Target, the bacterial ribonuclease P protein component: MEQTLGKPERLNKRDFRYTKWAKAGRTPHFLLFKSKNEMSMKRFGVVVSRKVKGAVKRNRIKRLLREFFRLNKQLFGECVNYSVRVTRMPSSVTWDTVSREMQSLVVKAVKE

Starting binder: NEEEEREDKDPDVFMQLVDIFWDLMEKLKKVSKEEYNYFLRIYNRYVNSMTVKQWREFLRYLQRTLAALQ

This is the structural model for those sequences.
């Protein structure tokens, strides 16, 4: 009965630390990692590089990336943890720019 | 030291180290499958218990191994 654990879609700090990450793909601003899990669910987490400045923009891109996951779960594999590291801030931190880059990243990563 | 202890709690630092690891592993696979498999076994066994200091030592060893094969 795994239904009672269906709440934790978001990875916490311990999850990042104790997961065996494999690189799944890269774009100019994002780096995608994945790891299998035993929970029959998809999980997602975001880390923004310490080199990326600006508290407002850092919070905004985290929100947009989490929203991308929520709205596009069908693009992500079952029983897999995903994490995105934001390596550079896009010049325009909007839904359009973030979602397009992420879609190309995830579609490419799943095909392989 | 205290900087290393703080880094042990920082997900960005770990994800950066993992990124570097896989970059080096991609290069290693092209020159030696045997060494690639060796470092992969260490990663799989110890990644969850290594500190940032141990990670940096591990990456330095991997880098030296790769340099010796090129």

Every structure and every effect on binding described here is computed, not measured.

## Trial 1: P11A + M50L

In the binder, P11 in the first helix rests against the target's K13 and F16, and M50, in a loop, hydrogen-bonds through its backbone to target R17. If only gains in predicted binding count, does P11A + M50L qualify?

Result: It qualifies, and becomes the baseline. A11 touches only F16, while L50 keeps the backbone bond. Binder D8 gains salt bridges to target R58 and K62 and a hydrogen bond to V48's backbone, though binder D10 and D19 lose their bridges to target R50 and K23, respectively. Removing proline may let the helix settle differently, but neither swap is tested alone.

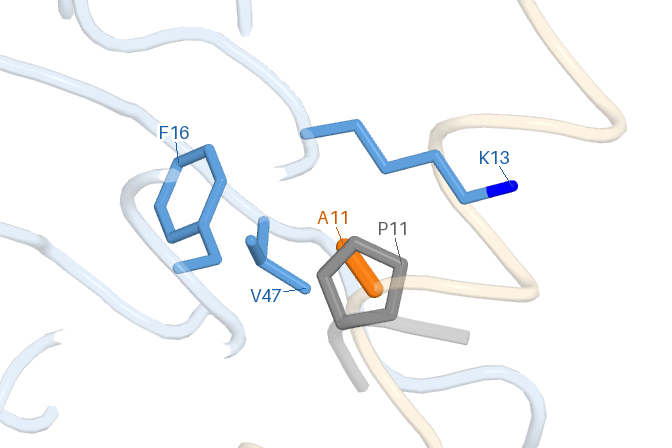
P11A beside target K13, F16 and V47, with the old side chain gray, the new one orange and target residues blue. The close-ups each come from a single predicted structure, whose polar contacts are dashed; some don't hold up in repeat predictions, and the text doesn't count them.

## Trial 2: K9L + N48L

Binder K9 lies against target R50 and R58. Binder N48, in the second helix, contacts target Y18 and hydrogen-bonds with R17 and Y18. Is K9L + N48L predicted to bind more tightly or more loosely than the baseline?

Result: Far more loosely. The variant has no reliable modelled placement, so neither new contacts nor a cause can be identified.

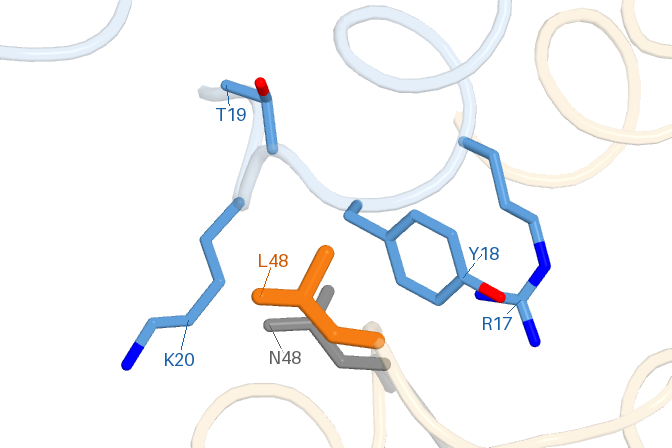
N48L overlaid on the earlier pose, near target R17, Y18, T19 and K20.

## Trial 3: R6K + N48L

Binder R6 has no consistent contact, while N48 bonds with target R17 and Y18. What does R6K + N48L do to predicted affinity?

Result: It lowers it sharply, again leaving the pose uncertain. N48L recurs from the previous trial, but is paired each time, so it cannot be singled out.

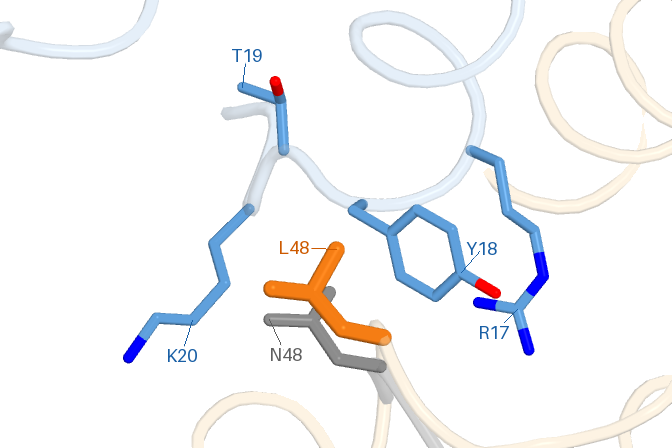
N48L and target R17 through K20, shown on the earlier pose.

## Trial 4: K9L + S32D

Binder K9 leans on target R50 and R58, and S32 sits in a binder loop without a lasting contact. How would you characterise the modelled effect of K9L + S32D?

Result: Strongly unfavourable, with no trustworthy pose. Leucine may be a poor substitute for lysine's long, flexible side chain, though S32D could also contribute.

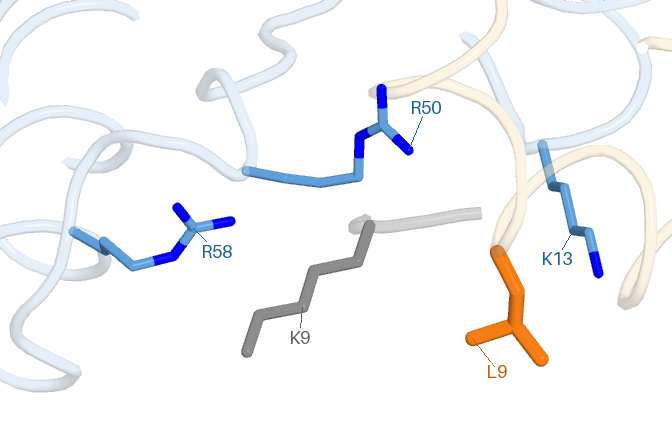
K9L overlaid on the earlier pose, near target K13, R50 and R58.

## Trial 5: K9E + D19W

Binder K9 touches target R50 and R58. Binder D19 forms salt bridges with target R26 and R85 and touches L31. Does predicted binding rise after K9E + D19W?

Result: No, it falls steeply. E9 finds no stable partner, and binder D12 and V13 lose their packing against target R50. W19 spreads over target K23, R26, L31 and F33, but that added surface probably cannot repay the lost charge pairing.

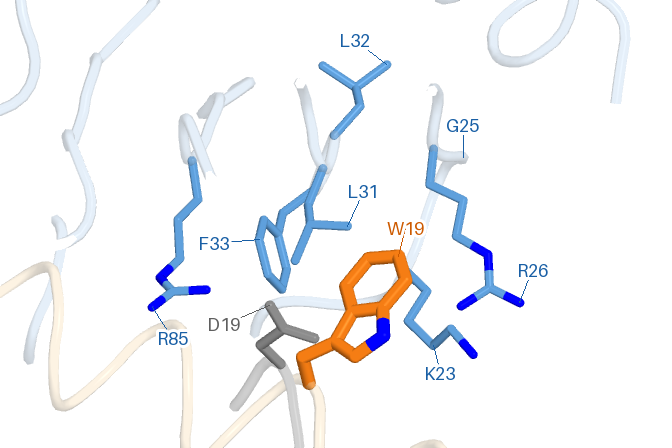
D19W among target K23, R26, L31, F33 and R85.

## Trial 6: D19E + L50M

Binder D19 pairs with target R26 and R85 beside L31, and L50's backbone bonds to target R17. What happens to predicted binding with D19E + L50M?

Result: It improves, making this the baseline. E19 and the restored M50 keep the same partners, and binder W22 loses its packing against target W21. The contacts do not explain the gain, although glutamate's extra reach may suit the arginines.

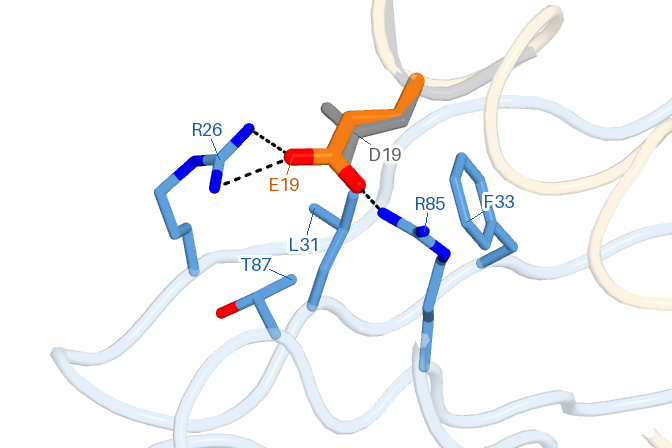
D19E with target R26, L31, F33, R85 and T87.

## Trial 7: E4L + K9G

Binder E4 forms salt bridges with target R10 and R66, and K9 rests on target R50. Does E4L + K9G qualify as a predicted improvement?

Result: It doesn't; modelled binding goes down. L4 only grazes target N59, G9 scarcely reaches R50, and binder E5 loses its bridge to target R58. Lost charge pairing and glycine's tendency to loosen helices are both plausible causes.

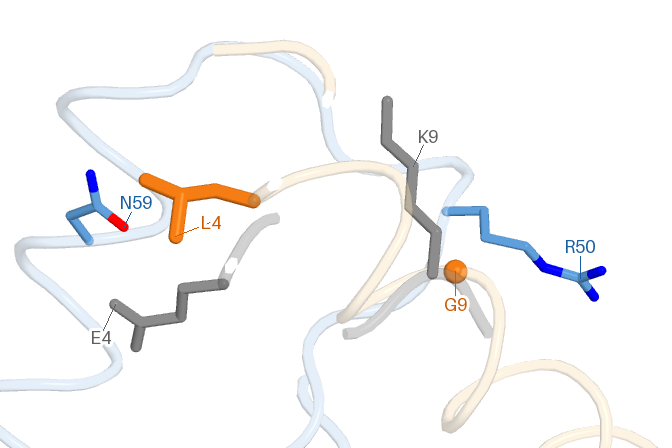
E4L + K9G near target R50 and N59, with the old binder overlaid on the new pose.

## Trial 8: E19D + E26Q

Binder E19 bridges to target R26 and R85 and touches L31, while binder E26 lies against target K23 in a salt bridge. Should E19D + E26Q bind more tightly or more loosely?

Result: Much more loosely, by prediction. D19 keeps the same partners, but Q26 offers K23 only a neutral hydrogen bond. The missing charge may matter, as may the shorter reach at position 19.

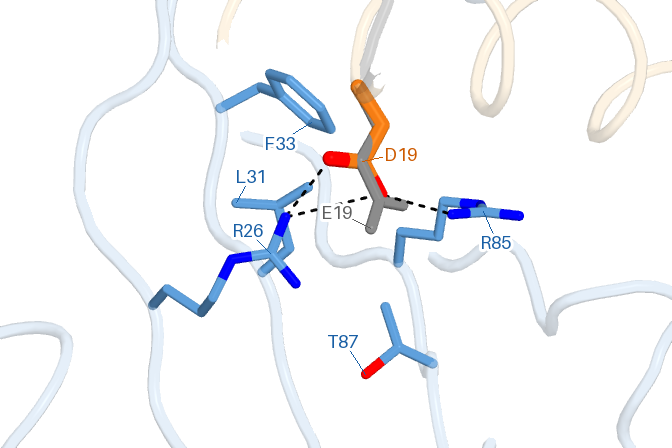
E19D with target R26, L31, F33, R85 and T87.

## Trial 9: E19Q + S49V

Binder E19 pairs with target R26 and R85, and S49 just brushes target R17. What does E19Q + S49V do to computed affinity?

Result: It lowers it. Q19 touches target L31 and hydrogen-bonds to R85, but forms no salt bridges; V49 still only skims R17. Binder E5 and N48 also lose their bonds to target R58 and Y18, respectively. Since glutamine closely matches glutamate in size, the loss suggests that charge matters here.

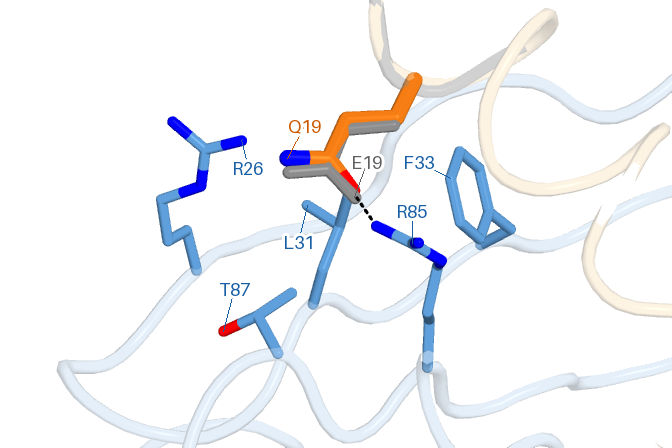
E19Q with target R26, L31, F33, R85 and T87.

## Trial 10: M15V + E19K

Binder M15 nestles among target F16, W21, F33 and V47, and E19 pairs with target R26 and R85. How would you describe the predicted effect of M15V + E19K?

Result: Very unfavourable, and no dependable pose emerges. Valine probably underfills the hydrophobic patch, while lysine would bring positive charge up against arginines. Either could be enough.

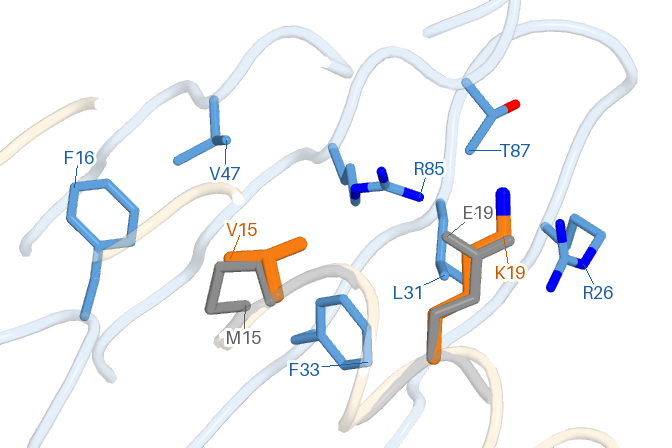
M15V + E19K overlaid on the earlier pose, with target F16, R26, F33, V47 and R85.

## Trial 11: K9L + N48R

Binder K9 touches target R50, and N48 rests against target Y18 and bonds to its backbone. Does modelled binding rise after K9L + N48R?

Result: No, it drops sharply. L9 still touches R50, and R48 touches Y18 without the hydrogen bond. Binder F14 and Y43 gain some packing, but binder D12's packing and Q16's bond with target R50 disappear, as does E5's bridge to target R58. A disturbed hold on R50 may contribute, as may an added arginine near this positive surface.

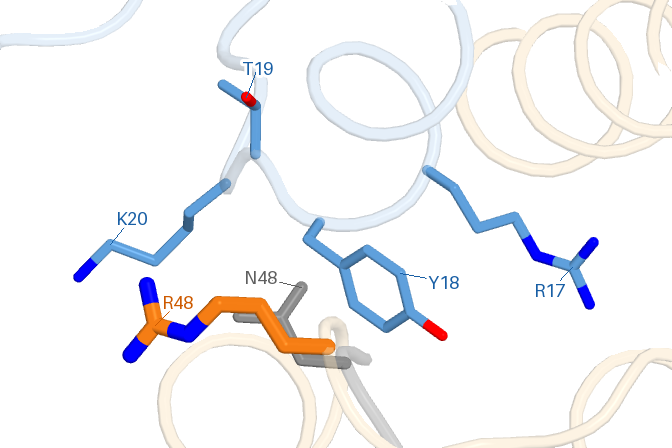
N48R beside target R17, Y18, T19 and K20.

## Trial 12: N48P + R64K

Binder N48 bonds to target Y18's backbone, while R64, in the third helix, has no regular contact. What happens to predicted binding with N48P + R64K?

Result: It is roughly unchanged, and the baseline stays. P48 meets target K20, binder Y43 gains packing against target K20 and W21, and K64 remains uninvolved. The bond to Y18 seems replaceable by nonpolar contact.

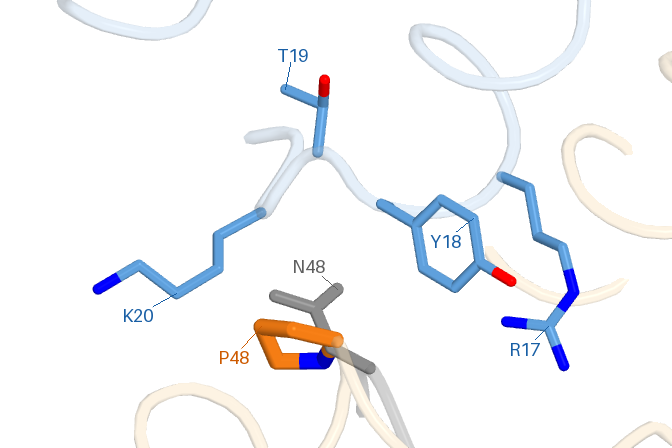
N48P beside target R17, Y18, T19 and K20.

## Trial 13: E4R + K9I

Binder E4 pairs with target R10 and R66, and K9 lies against target R50. Counting only predicted gains, does E4R + K9I qualify?

Result: It doesn't; computed binding falls a long way. R4 has no settled contact, and I9 touches target R17 instead. Despite new contacts elsewhere, binder E5 and D8 lose their bridges to target R58 and K62. Charge reversal may push this end of the helix away, though K9I is not ruled out.

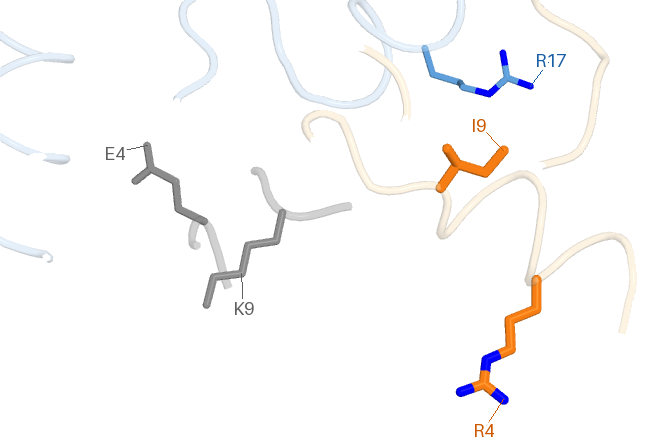
K9I + E4R with target R17, the old binder overlaid on the new pose.

## Trial 14: D10Y + A11M

Binder D10 forms a salt bridge with target K13, and A11 touches target F16. Is D10Y + A11M expected to bind more tightly or more loosely?

Result: Far more loosely in the model. Y10 touches K13 without the bridge, M11 contacts K13 and F16, and binder E4 gains a bridge to target K62. Lost charge or crowding could be responsible, but the contacts hardly account for so large a drop.

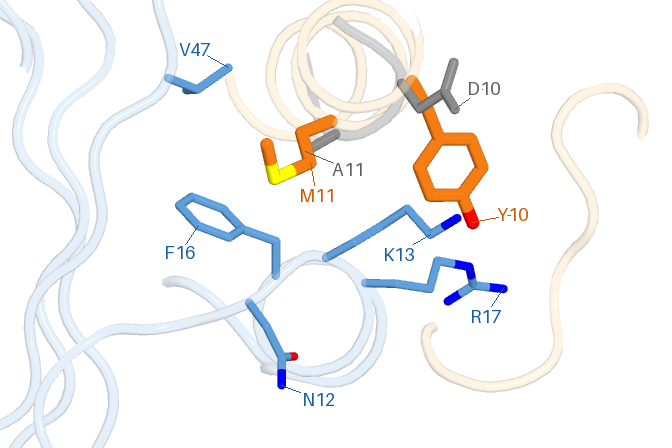
A11M + D10Y near target K13, F16 and R17.

## Trial 15: E4W + V13S

Binder E4 bridges to target R10 and R66, and V13 sits against target R50. What does E4W + V13S do to predicted affinity?

Result: It lowers it greatly. W4 makes only glancing contact with target R10, K62 and R66. S13 hydrogen-bonds to R50, but binder D12's packing there is lost, along with the bonds from binder E5 to target R58 and N48 to target Y18. Removing the acid at position 4 again appears costly, though V13S may share the blame.

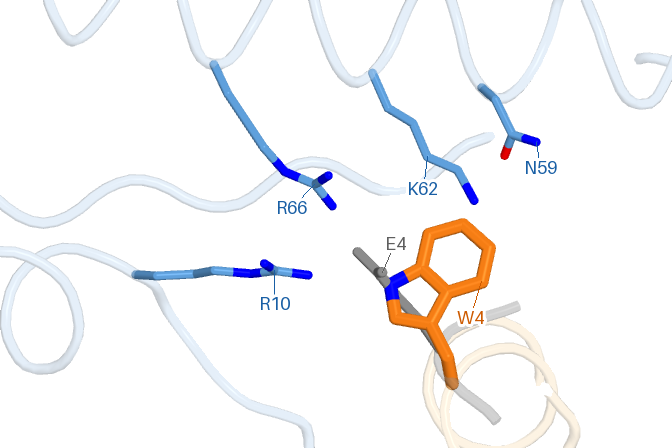
E4W near target R10, N59, K62 and R66.

## Trial 16: Q16E + N48L

Binder Q16 hydrogen-bonds to target R50 and touches R85, while N48 contacts target Y18 and bonds to its backbone. How would you characterise the modelled effect of Q16E + N48L?

Result: Favourable; predicted binding improves, and this becomes the baseline. E16 forms salt bridges with target R50, K51 and R85, and binder D12 adds a backbone bond to R50. L48 lies along target Y18, T19 and K20. Both charge pairing and broader packing may help. N48L is evidently tolerable here, so its earlier losses may reflect its partner swaps or the different baseline.

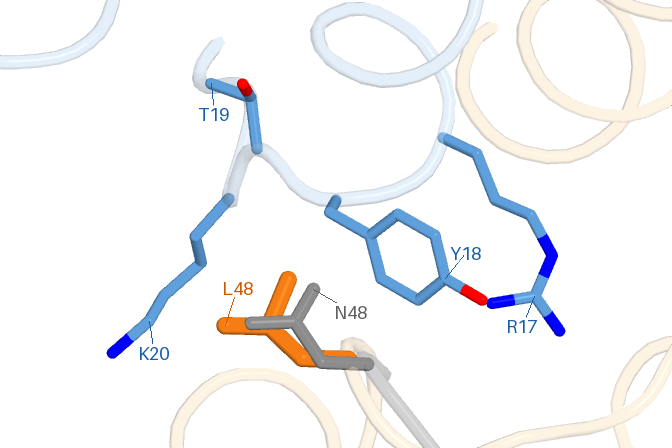
N48L beside target R17, Y18, T19 and K20.

## Trial 17: D12E + V18A

Binder D12 fits against target V47, S49 and R50, with hydrogen bonds to R50 and salt bridges to R50 and R85. Binder V18 touches target W21 and F33. Does predicted binding rise after D12E + V18A?

Result: No, it falls heavily. E12 keeps its packing but loses the salt bridges, and A18 reaches only F33. Binder K9 and V13 slip off target R50, and E16 loses target K51. Glutamate may be too long for this site, and alanine too small for the aromatic patch.

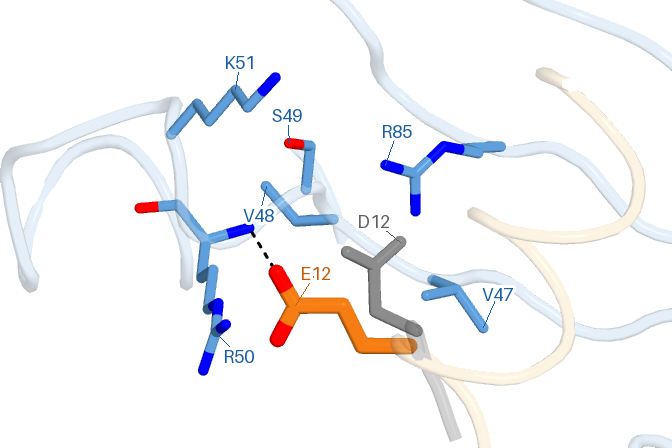
D12E with target V47, S49, R50, K51 and R85.

## The overall best design

Trial 16 gives the best design, carrying P11A + Q16E + D19E + N48L. Its modelled interface is confident, and it is predicted to bind far better than the start.

Its sequence: NEEEEREDKDADVFMELVEIFWDLMEKLKKVSKEEYNYFLRIYNRYVLSMTVKQWREFLRYLQRTLAALQ

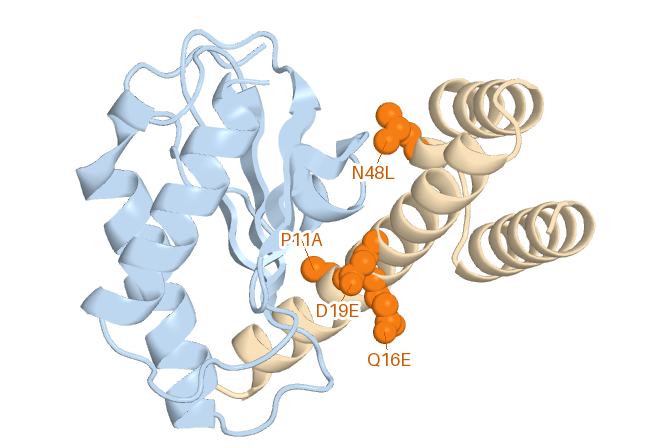
The final complex, with the target pale blue, the binder pale orange and side chains that differ from the start as orange spheres.

## What this target wants

The predictions favor an acidic first helix with a hydrophobic centre, although paired swaps leave individual contributions uncertain. Binder D12, E16 and E19 engage the target's R50, K51, R85 and R26. Length seems to matter, with aspartate preferred at 12 and glutamate at 19. Binder E4, E5, D8, D10, D23 and E26 extend the pairing to other target arginines and lysines.

Nonpolar binder residues A11, M15 and V18 cover the patch formed by target F16, W21, F33 and V47, while binder V13 and K9 flank target R50. Binder W22, Y43, N44 and M50 form hydrogen bonds along the target stretch from R17 to W21, where leucine at binder position 48 adds packing.

The predictions argue against neutralising or reversing the acids, shrinking M15 or V18, or adding bulk at 10 and 11. They also favor keeping K9 despite the positive target surface, since every variant replacing it loses ground.